# Substitutions in a minibinder against a Vibrionaceae tail fiber assembly protein

The target is a tail fiber assembly protein from Vibrionaceae.

Target sequence: MKTAYAFHPQTLIFTGAVPVALIAGYPDYIKPRFALWEPVPAHDTETQQCRADLESQTWIVEAKPIEVTAYHKATQAENVFSDASEVTDDYTLVKPQTRFDEWDPALDAWVTNETNQYQHQVAAITDQRRAAYGRISDPLYMEAHRLTRQGREVEAEEYALQADAAVQKIKADHPWPTPPGAA

Starting binder sequence: MKNWYVLKNSFDVNGMIIEISTVFEASEEELDLQVEAAIEMAKKQDDNITPDPVLEEYDTKEEALS

Folding the sequences together gives this model.
Amino acid sequence: MKTAYAFHPQTLIFTGAVPVALIAGYPDYIKPRFALWEPVPAHDTETQQCRADLESQTWIVEAKPIEVTAYHKATQAENVFSDASEVTDDYTLVKPQTRFDEWDPALDAWVTNETNQYQHQVAAITDQRRAAYGRISDPLYMEAHRLTRQGREVEAEEYALQADAAVQKIKADHPWPTPPGAA
Amino acid sequence: MKNWYVLKNSFDVNGMIIEISTVFEASEEELDLQVEAAIEMAKKQDDNITPDPVLEEYDTKEEALS
């Protein structure tokens, strides 16, 4: 019985030891196709790996690649690279803080586009207010208008006052954000 | 008979003009009421509403939403 030390066919990285039996009628052991007879050298299996050198039939101890997450400078798109050396100049290792961050090559940093952030906040608050108006105050105003056309003005005023109160509450519940750079 | 309408209003939030479209179905009898109500509701929503709302008429909901 002889031990061979297998490696992955494409990466050449050590995968494990395998037992090899002598085949009857053969004068010597047959080495498996993707293996070395040389044992892997001592190494820290947590931080290191062994790569087969096919020319020398020995192992090279090297550091394991460490995956890194990087962010595309133009789009913020996240990409996981197998090693830091593979990160291209289009990417930064610095995570953007907001979706409105824009890469500034002069500062080598993310800078928040506060105008775009504010515009997005205002649009969201507009949508929230309109949903609330449509559900609560708009029907009350429509009833007030119907009653006014029928000459029922006292009843119309009661609905209009309820609608006014609802609008004030909706505005208080969804306040406008502070604009960027406000003095 | 009912048609589809888009009432376009604009209001100012700290120098930023925001256009809001309200899409609704109305008969000829209801139209003046709904337009009048929509304009008054817009005034309540923002003190800085711009004047001269625009009303557009469409035969179908799909056209109004496009």
């Amino acid at each position: 019985m002889k031990t061979a030390y297998a490696f992955h066919p494409q990466t050449l990285i050590f995968t494990g030891a395998v037992p090899v039996a002598l085949i009857a009628g053969y004068p010597d052991y047959i080495k498996p196709r993707f293996a070395l007879w040389e044992p892997v050298p001592a190494h820290d299996t947590e931080t290191q790996q062994c790569r087969a050198d096919l020319e020398s039939q020995t192992w090279i101890v090297e550091a394991k690649p460490i995956e890194v997450t990087a962010y595309h400078k133009a789009t913020q798109a996240e990409n996981v690279f197998s090693d830091a050396s593979e990160v291209t100049d289009d990417y930064t290792l610095v995570k953007p803080q907001t979706r409105f961050d824009e890469w500034d090559p002069a500062l080598d940093a993310w800078v928040t586009n506060e105008t775009n952030q504010y515009q997005h906040q205002v649009a969201a608050i507009t949508d929230q207010r309109r949903a609330a108006y449509g559900r609560i105050s708009d029907p009350l105003y429509m009833e007030a208008h119907r009653l006014t056309r029928q000459g029922r003005e006292v009843e119309a005023e009661e609905y209009a006052l309820q609608a006014d109160a609802a609008v004030q509450k909706i505005k208080a519940d969804h306040p406008w954000p502070t604009p960027p750079g406000a003095a | 008979m009912k048609n589809w309408y888009v009432l376009k209003n604009s209001f100012d939030v700290n120098g930023m003009i925001i256009e809001i479209s309200t899409v609704f179905e109305a008969s000829e009898e209801e139209l003046d009421l709904q337009v009048e109500a929509a304009i008054e509701m817009a005034k309540k929503q923002d003190d800085n509403i711009t004047p001269d709302p625009v009303l557009e008429e469409y035969d179908t909901k799909e056209e109004a939403l496009s």

All structures and outcomes here are predicted rather than measured, and real binding may differ.

## The strands and the end of helix 1

The first candidate, I18L, performs about as well in silico as the starting design, which remains the parent. On binder strand 2, I18 rests against target V122, whereas leucine only grazes V122 and T126. A backbone hydrogen bond between binder Q45 and target K171 also disappears, at no apparent cost.

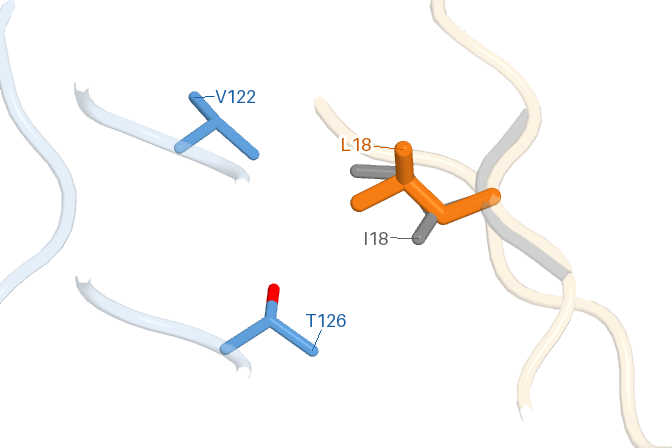
I18L beside target V122 and T126, with the old side chain in gray, the new one in orange and target residues in blue. Here and below, any dashes link polar atoms that lie close in one sampled model; a bond that most other predictions lack is treated as absent in the text.

D32E/K44E underperforms the parent in silico. In binder helix 1, D32 has no stable target contact, while K44 lies against target Y141, forms a salt bridge with D164 and makes a backbone hydrogen bond to K171. The candidate cannot be placed reliably. Repulsion between E44 and target D164 is plausible, although the two substitutions are not separated.

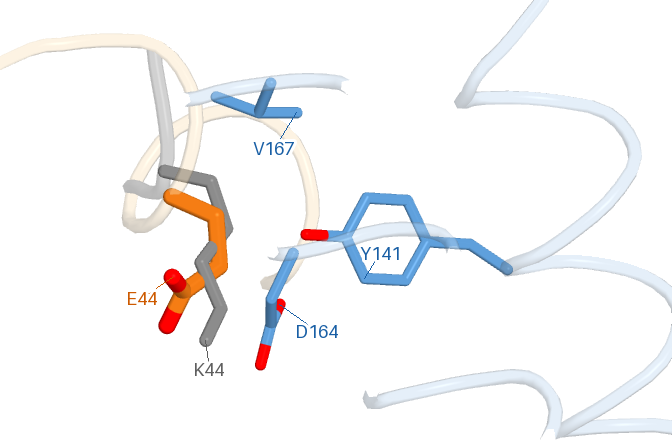
K44E with target Y141, D164 and V167.

With V13R, the binder underperforms in silico. V13, on strand 1, sits against target V122 and W176, and the arginine variant has no dependable binding mode. This nonpolar patch probably accommodates a long, charged side chain poorly.

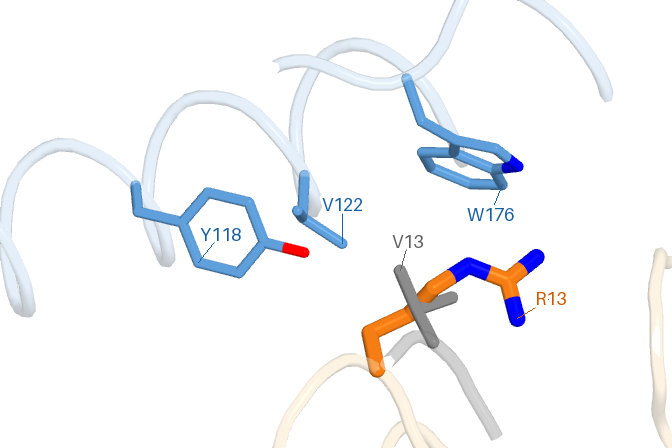
V13R with target Y118, V122 and W176.

I20E matches the parent in silico and is not kept. Either side chain at this strand 2 position lies against target R130, but glutamate gains no salt bridge despite its complementary charge. Binder K44 loses its backbone hydrogen bond to target K171.

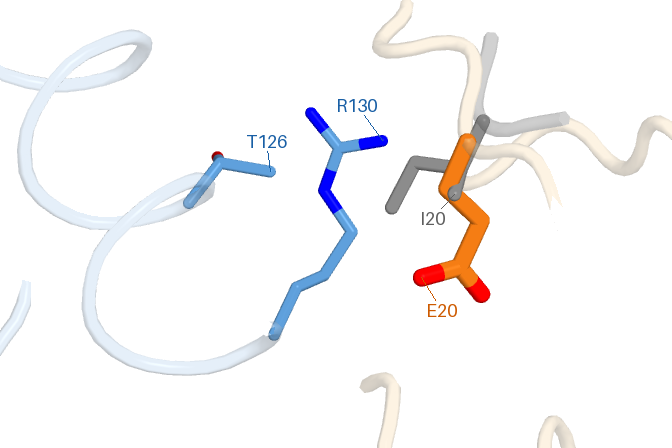
I20E with target T126 and R130.

K44W underperforms by a wide margin in silico. Tryptophan cannot reproduce the lysine's salt bridge to target D164, and the binder's placement becomes uncertain. Lost charge, added bulk or both may be responsible.

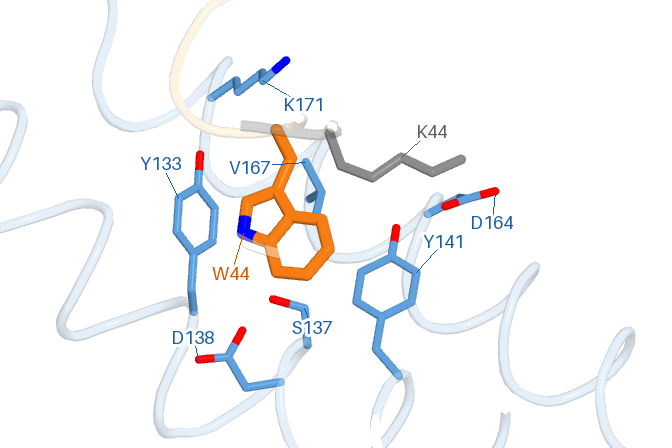
K44W among target residues including Y141, D164 and K171.

## The loop after helix 1 and the contacts around target W176

D46E outperforms the parent in silico and is carried forward. In the loop after helix 1, aspartate only brushes target K171, whereas glutamate forms a salt bridge with target R129 and a hydrogen bond to Y133. The extra methylene apparently brings the same charge within reach of both partners, outweighing the loss of the backbone bond between binder K44 and target K171.

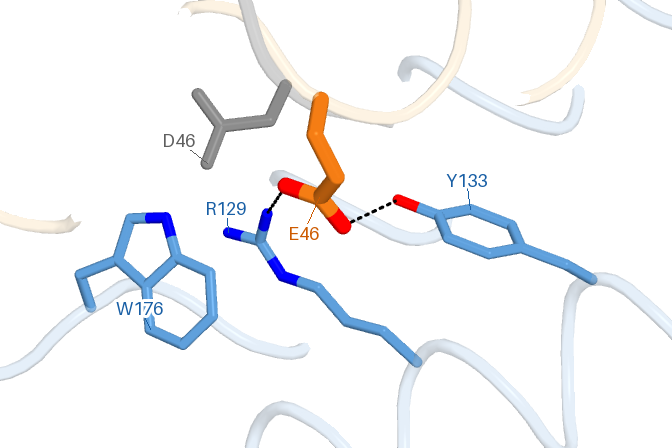
D46E with target R129, Y133 and W176.

Added to D46E, V13L/L33E outperforms in silico and becomes the parent. Leucine keeps the valine's contacts with target V122 and W176 while offering more nonpolar surface. On helix 1, L33 touches target R149, whereas E33 lies against both H145 and R149 and forms a salt bridge with the arginine.

Elsewhere, binder I18 and I20 gain contacts with target T126 and Y133, respectively, while binder M41 leaves target M142 and binder D47 loses a salt bridge to target K171. Either substitution, or both, could account for the gain.

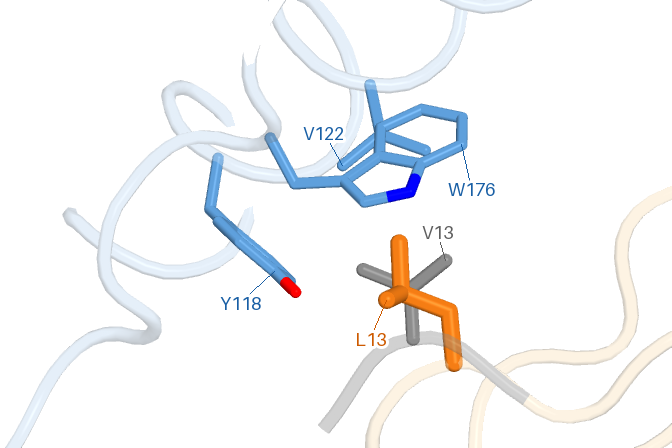
V13L with target Y118, V122 and W176.

L13V/I49V underperforms this parent in silico. Valine 13 retains target W176 but loses V122, and loop residue 49 has no lasting target contact in either form. Reduced packing at position 13 is a reasonable explanation, though an effect of I49V within the binder cannot be excluded.

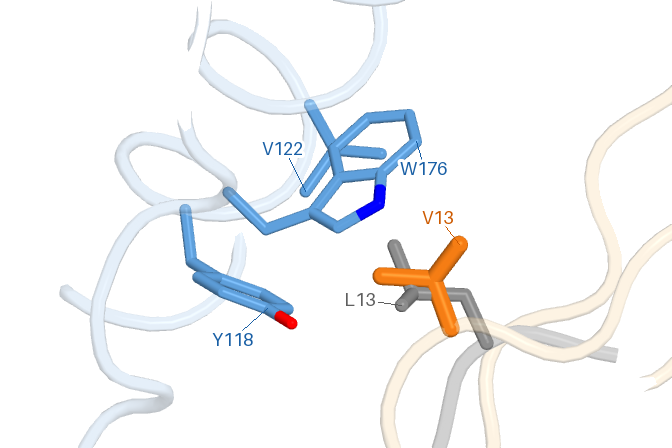
L13V with target Y118, V122 and W176.

The candidate F11W/I18M strongly underperforms in silico. Both aromatic residues at position 11 of strand 1 meet target W176, while methionine 18 keeps target V122 but gives up T126. Binder K44 regains its backbone bond to target K171. These modest changes do not explain so large a decline.

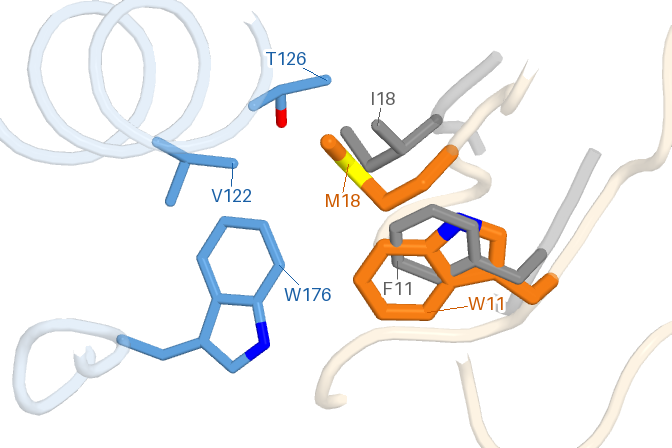
F11W and I18M with target V122, T126 and W176.

For M41H/E46W, the result is severe underperformance in silico. In the parent, M41 of helix 1 lies against target D138 and Y141, and E46 bonds to target R129 and Y133. No reliable complex emerges for the candidate. Tryptophan removes the loop's carboxylate and histidine replaces a flexible nonpolar chain with a polar ring, so either may contribute.

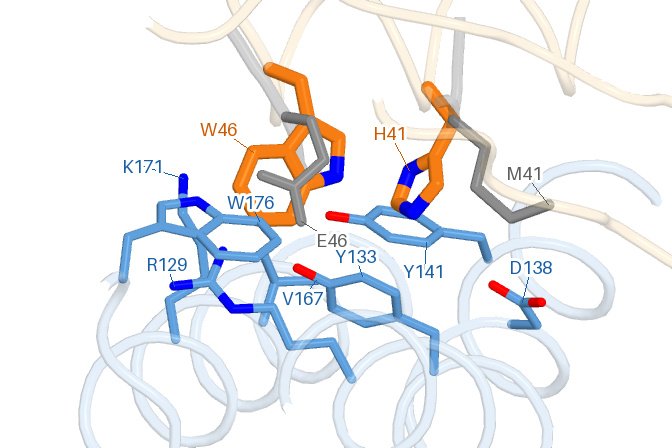
M41H/E46W laid onto the parent's pose, with target residues including R129, Y133, D138 and Y141.

L13N/E19R underperforms the parent substantially in silico. Asparagine 13 still meets target W176 but no longer V122, and residue 19 on strand 2 only skims target T126 before and after. Binder I20 also loses target Y133. A polar amide may suit the nonpolar patch poorly, although the charge reversal at position 19 could matter too.

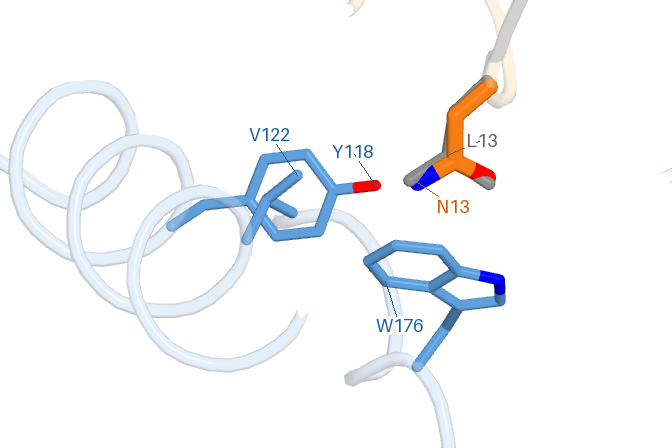
L13N with target Y118, V122 and W176.

L13V/T22D is on a par with the parent in silico and is not adopted. Valine here holds both target V122 and W176. On strand 2, T22 has only a glancing contact with target D138, whereas D22 forms a salt bridge with target R130. Binder D47 pairs with target K171 again, and binder I20 loses target Y133. The added salt bridges may offset a cost of the smaller residue at position 13.

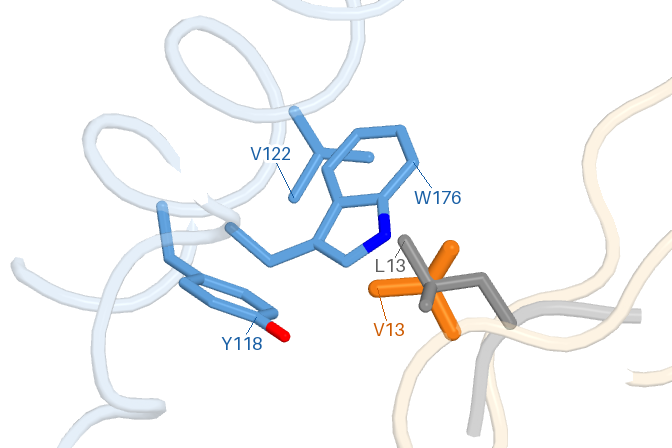
L13V beside target Y118, V122 and W176.

## Helix 1 and the accompanying strand positions

E30W underperforms heavily in silico. E30 of helix 1 has no persistent target partner, while tryptophan settles against target R146 and the binder shifts. Binder Q34 gains target M142, but binder N14, I20 and E33 lose target P179, Y133 and H145, respectively. The new contact seems to come at the expense of fit across the interface.

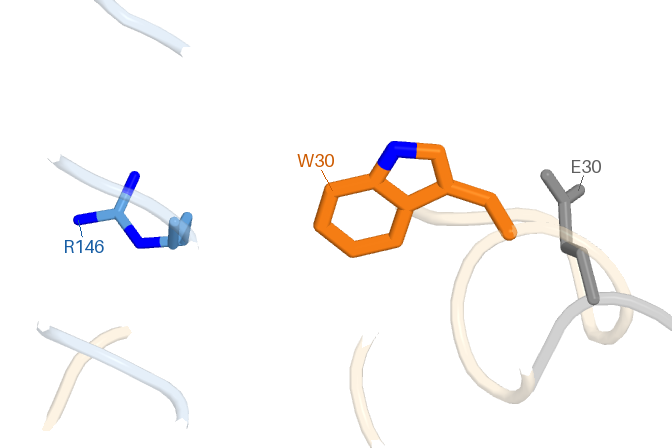
E30W with target R146, with the parent binder laid onto the new pose.

With L13V/K44Y, the binder greatly underperforms in silico. Position 13 still touches target V122 and W176, and tyrosine 44 rests on target Y141 as the lysine does. Target Y133 gains packing from binder E46 and loses it from I20. The contacts leave the size of the drop unexplained, though it agrees with the other candidates that replace K44.

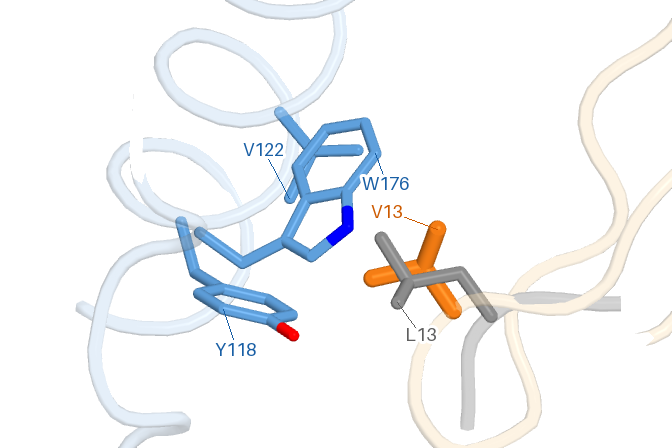
L13V near target Y118, V122 and W176.

L13V/V54T underperforms the parent in silico. Valine 13 preserves the contacts with target V122 and W176, and neither residue at position 54 on strand 3 engages the target steadily. Binder I20 loses target Y133, while binder D47 regains its salt bridge to target K171. The cause could be the smaller side chain at 13 or a change within the binder's fold.

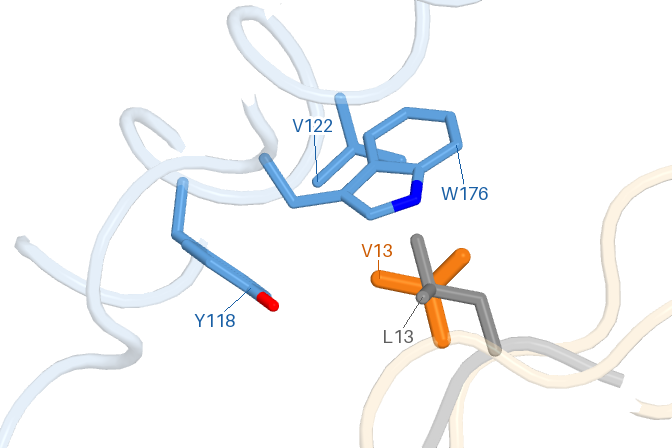
L13V alongside target Y118, V122 and W176.

On its own, Q45V underperforms by a large margin in silico. At the end of helix 1, valine retains the backbone hydrogen bonds to target Y133 and K171, still lies against Y133 and adds V167. It cannot, however, make the glutamine's hydrogen bond to target D138. Binder M41 also gains target M142, and binder E33 loses target H145. Extra nonpolar contact appears to be a poor substitute for the bond to D138.

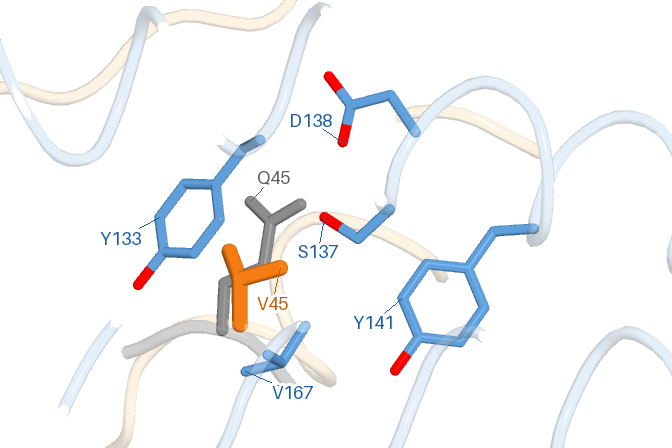
Q45V with target residues including Y133, D138 and V167.

## Positions facing target T126, R130 and R149

L13V/I18Q outperforms the parent in silico, and both substitutions are carried forward. Valine 13 keeps target V122 and W176. Glutamine 18 lies against target V122 and T126 as isoleucine does, and adds a hydrogen bond to T126. Binder F11 gains target T126, binder E46 replaces I20 in packing against target Y133, and binder N14 loses target P179.

Because the other candidates containing L13V bring no improvement, the new hydrogen bond is a plausible contributor, but I18Q is not tested alone.

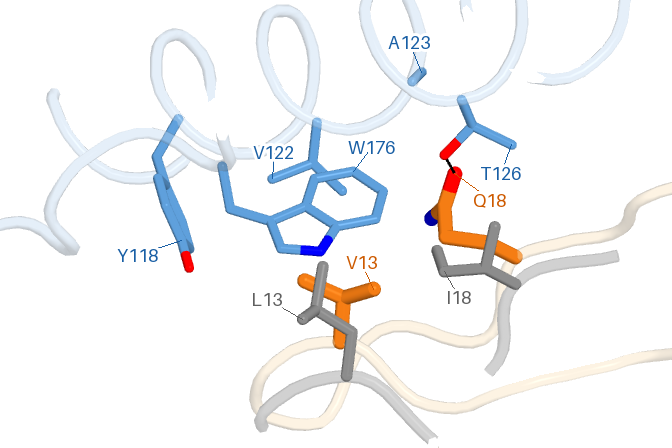
L13V and I18Q with target residues including V122, T126 and W176.

S21N/E33Q leaves performance in silico about unchanged, and the parent is retained. On strand 2, S21 scarcely reaches target R130 and D138, whereas asparagine rests against R130. Glutamine 33 exchanges the salt bridge with target R149, and the packing against H145 and R149, for a hydrogen bond to R149. Binder I20 recovers target Y133. The gains and losses may balance.

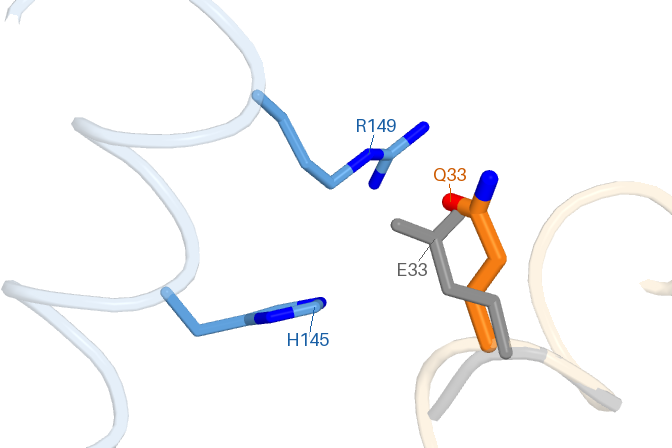
E33Q with target H145 and R149.

## The whole interface

The best design overall carries I18Q/L33E/D46E, with position 13 back at its original valine. It far outperforms the starting design in silico, and its interface is predicted with confidence.

Final binder sequence: MKNWYVLKNSFDVNGMIQEISTVFEASEEELDEQVEAAIEMAKKQEDNITPDPVLEEYDTKEEALS

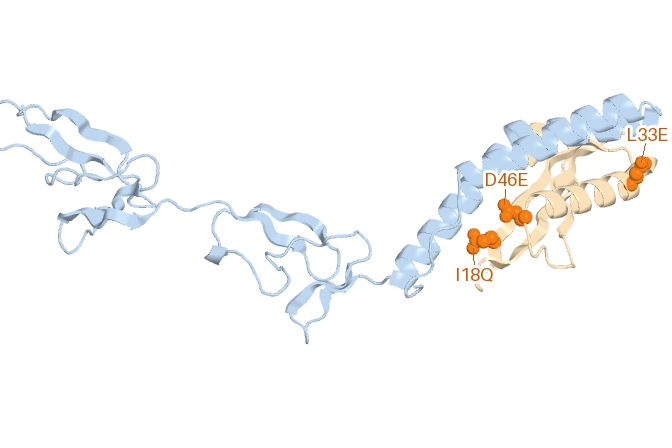
The final complex, with the target in pale blue, the binder in pale orange and side chains that differ from the start as orange spheres.

The predictions favor a binder that covers target Y118, V122 and W176 with nonpolar side chains from its strands: phenylalanine at 11, valine or leucine at 13 and methionine at 16. Beside this patch, glutamine at 18 can both pack and hydrogen bond to target T126.

Along helix 1, binder A37 meets target H145, and binder M41 and K44 cover target Y141. The clearest single-substitution evidence supports glutamine at 45, bonded to target D138, and glutamate at 46, long enough to reach target R129 and Y133. Glutamate at 33 complements target R149, although glutamine is tolerated there alongside S21N.

The predictions disfavor arginine at 13, tryptophan at 30 or 44 and valine at 45. With less certainty, because they occur only in pairs, they also disfavor asparagine at 13, glutamate or tyrosine at 44, F11W/I18M and M41H/E46W. Overall, they favor side chains that reach a polar partner while preserving the packing, and every candidate that introduces a bulky aromatic residue fares much worse in silico.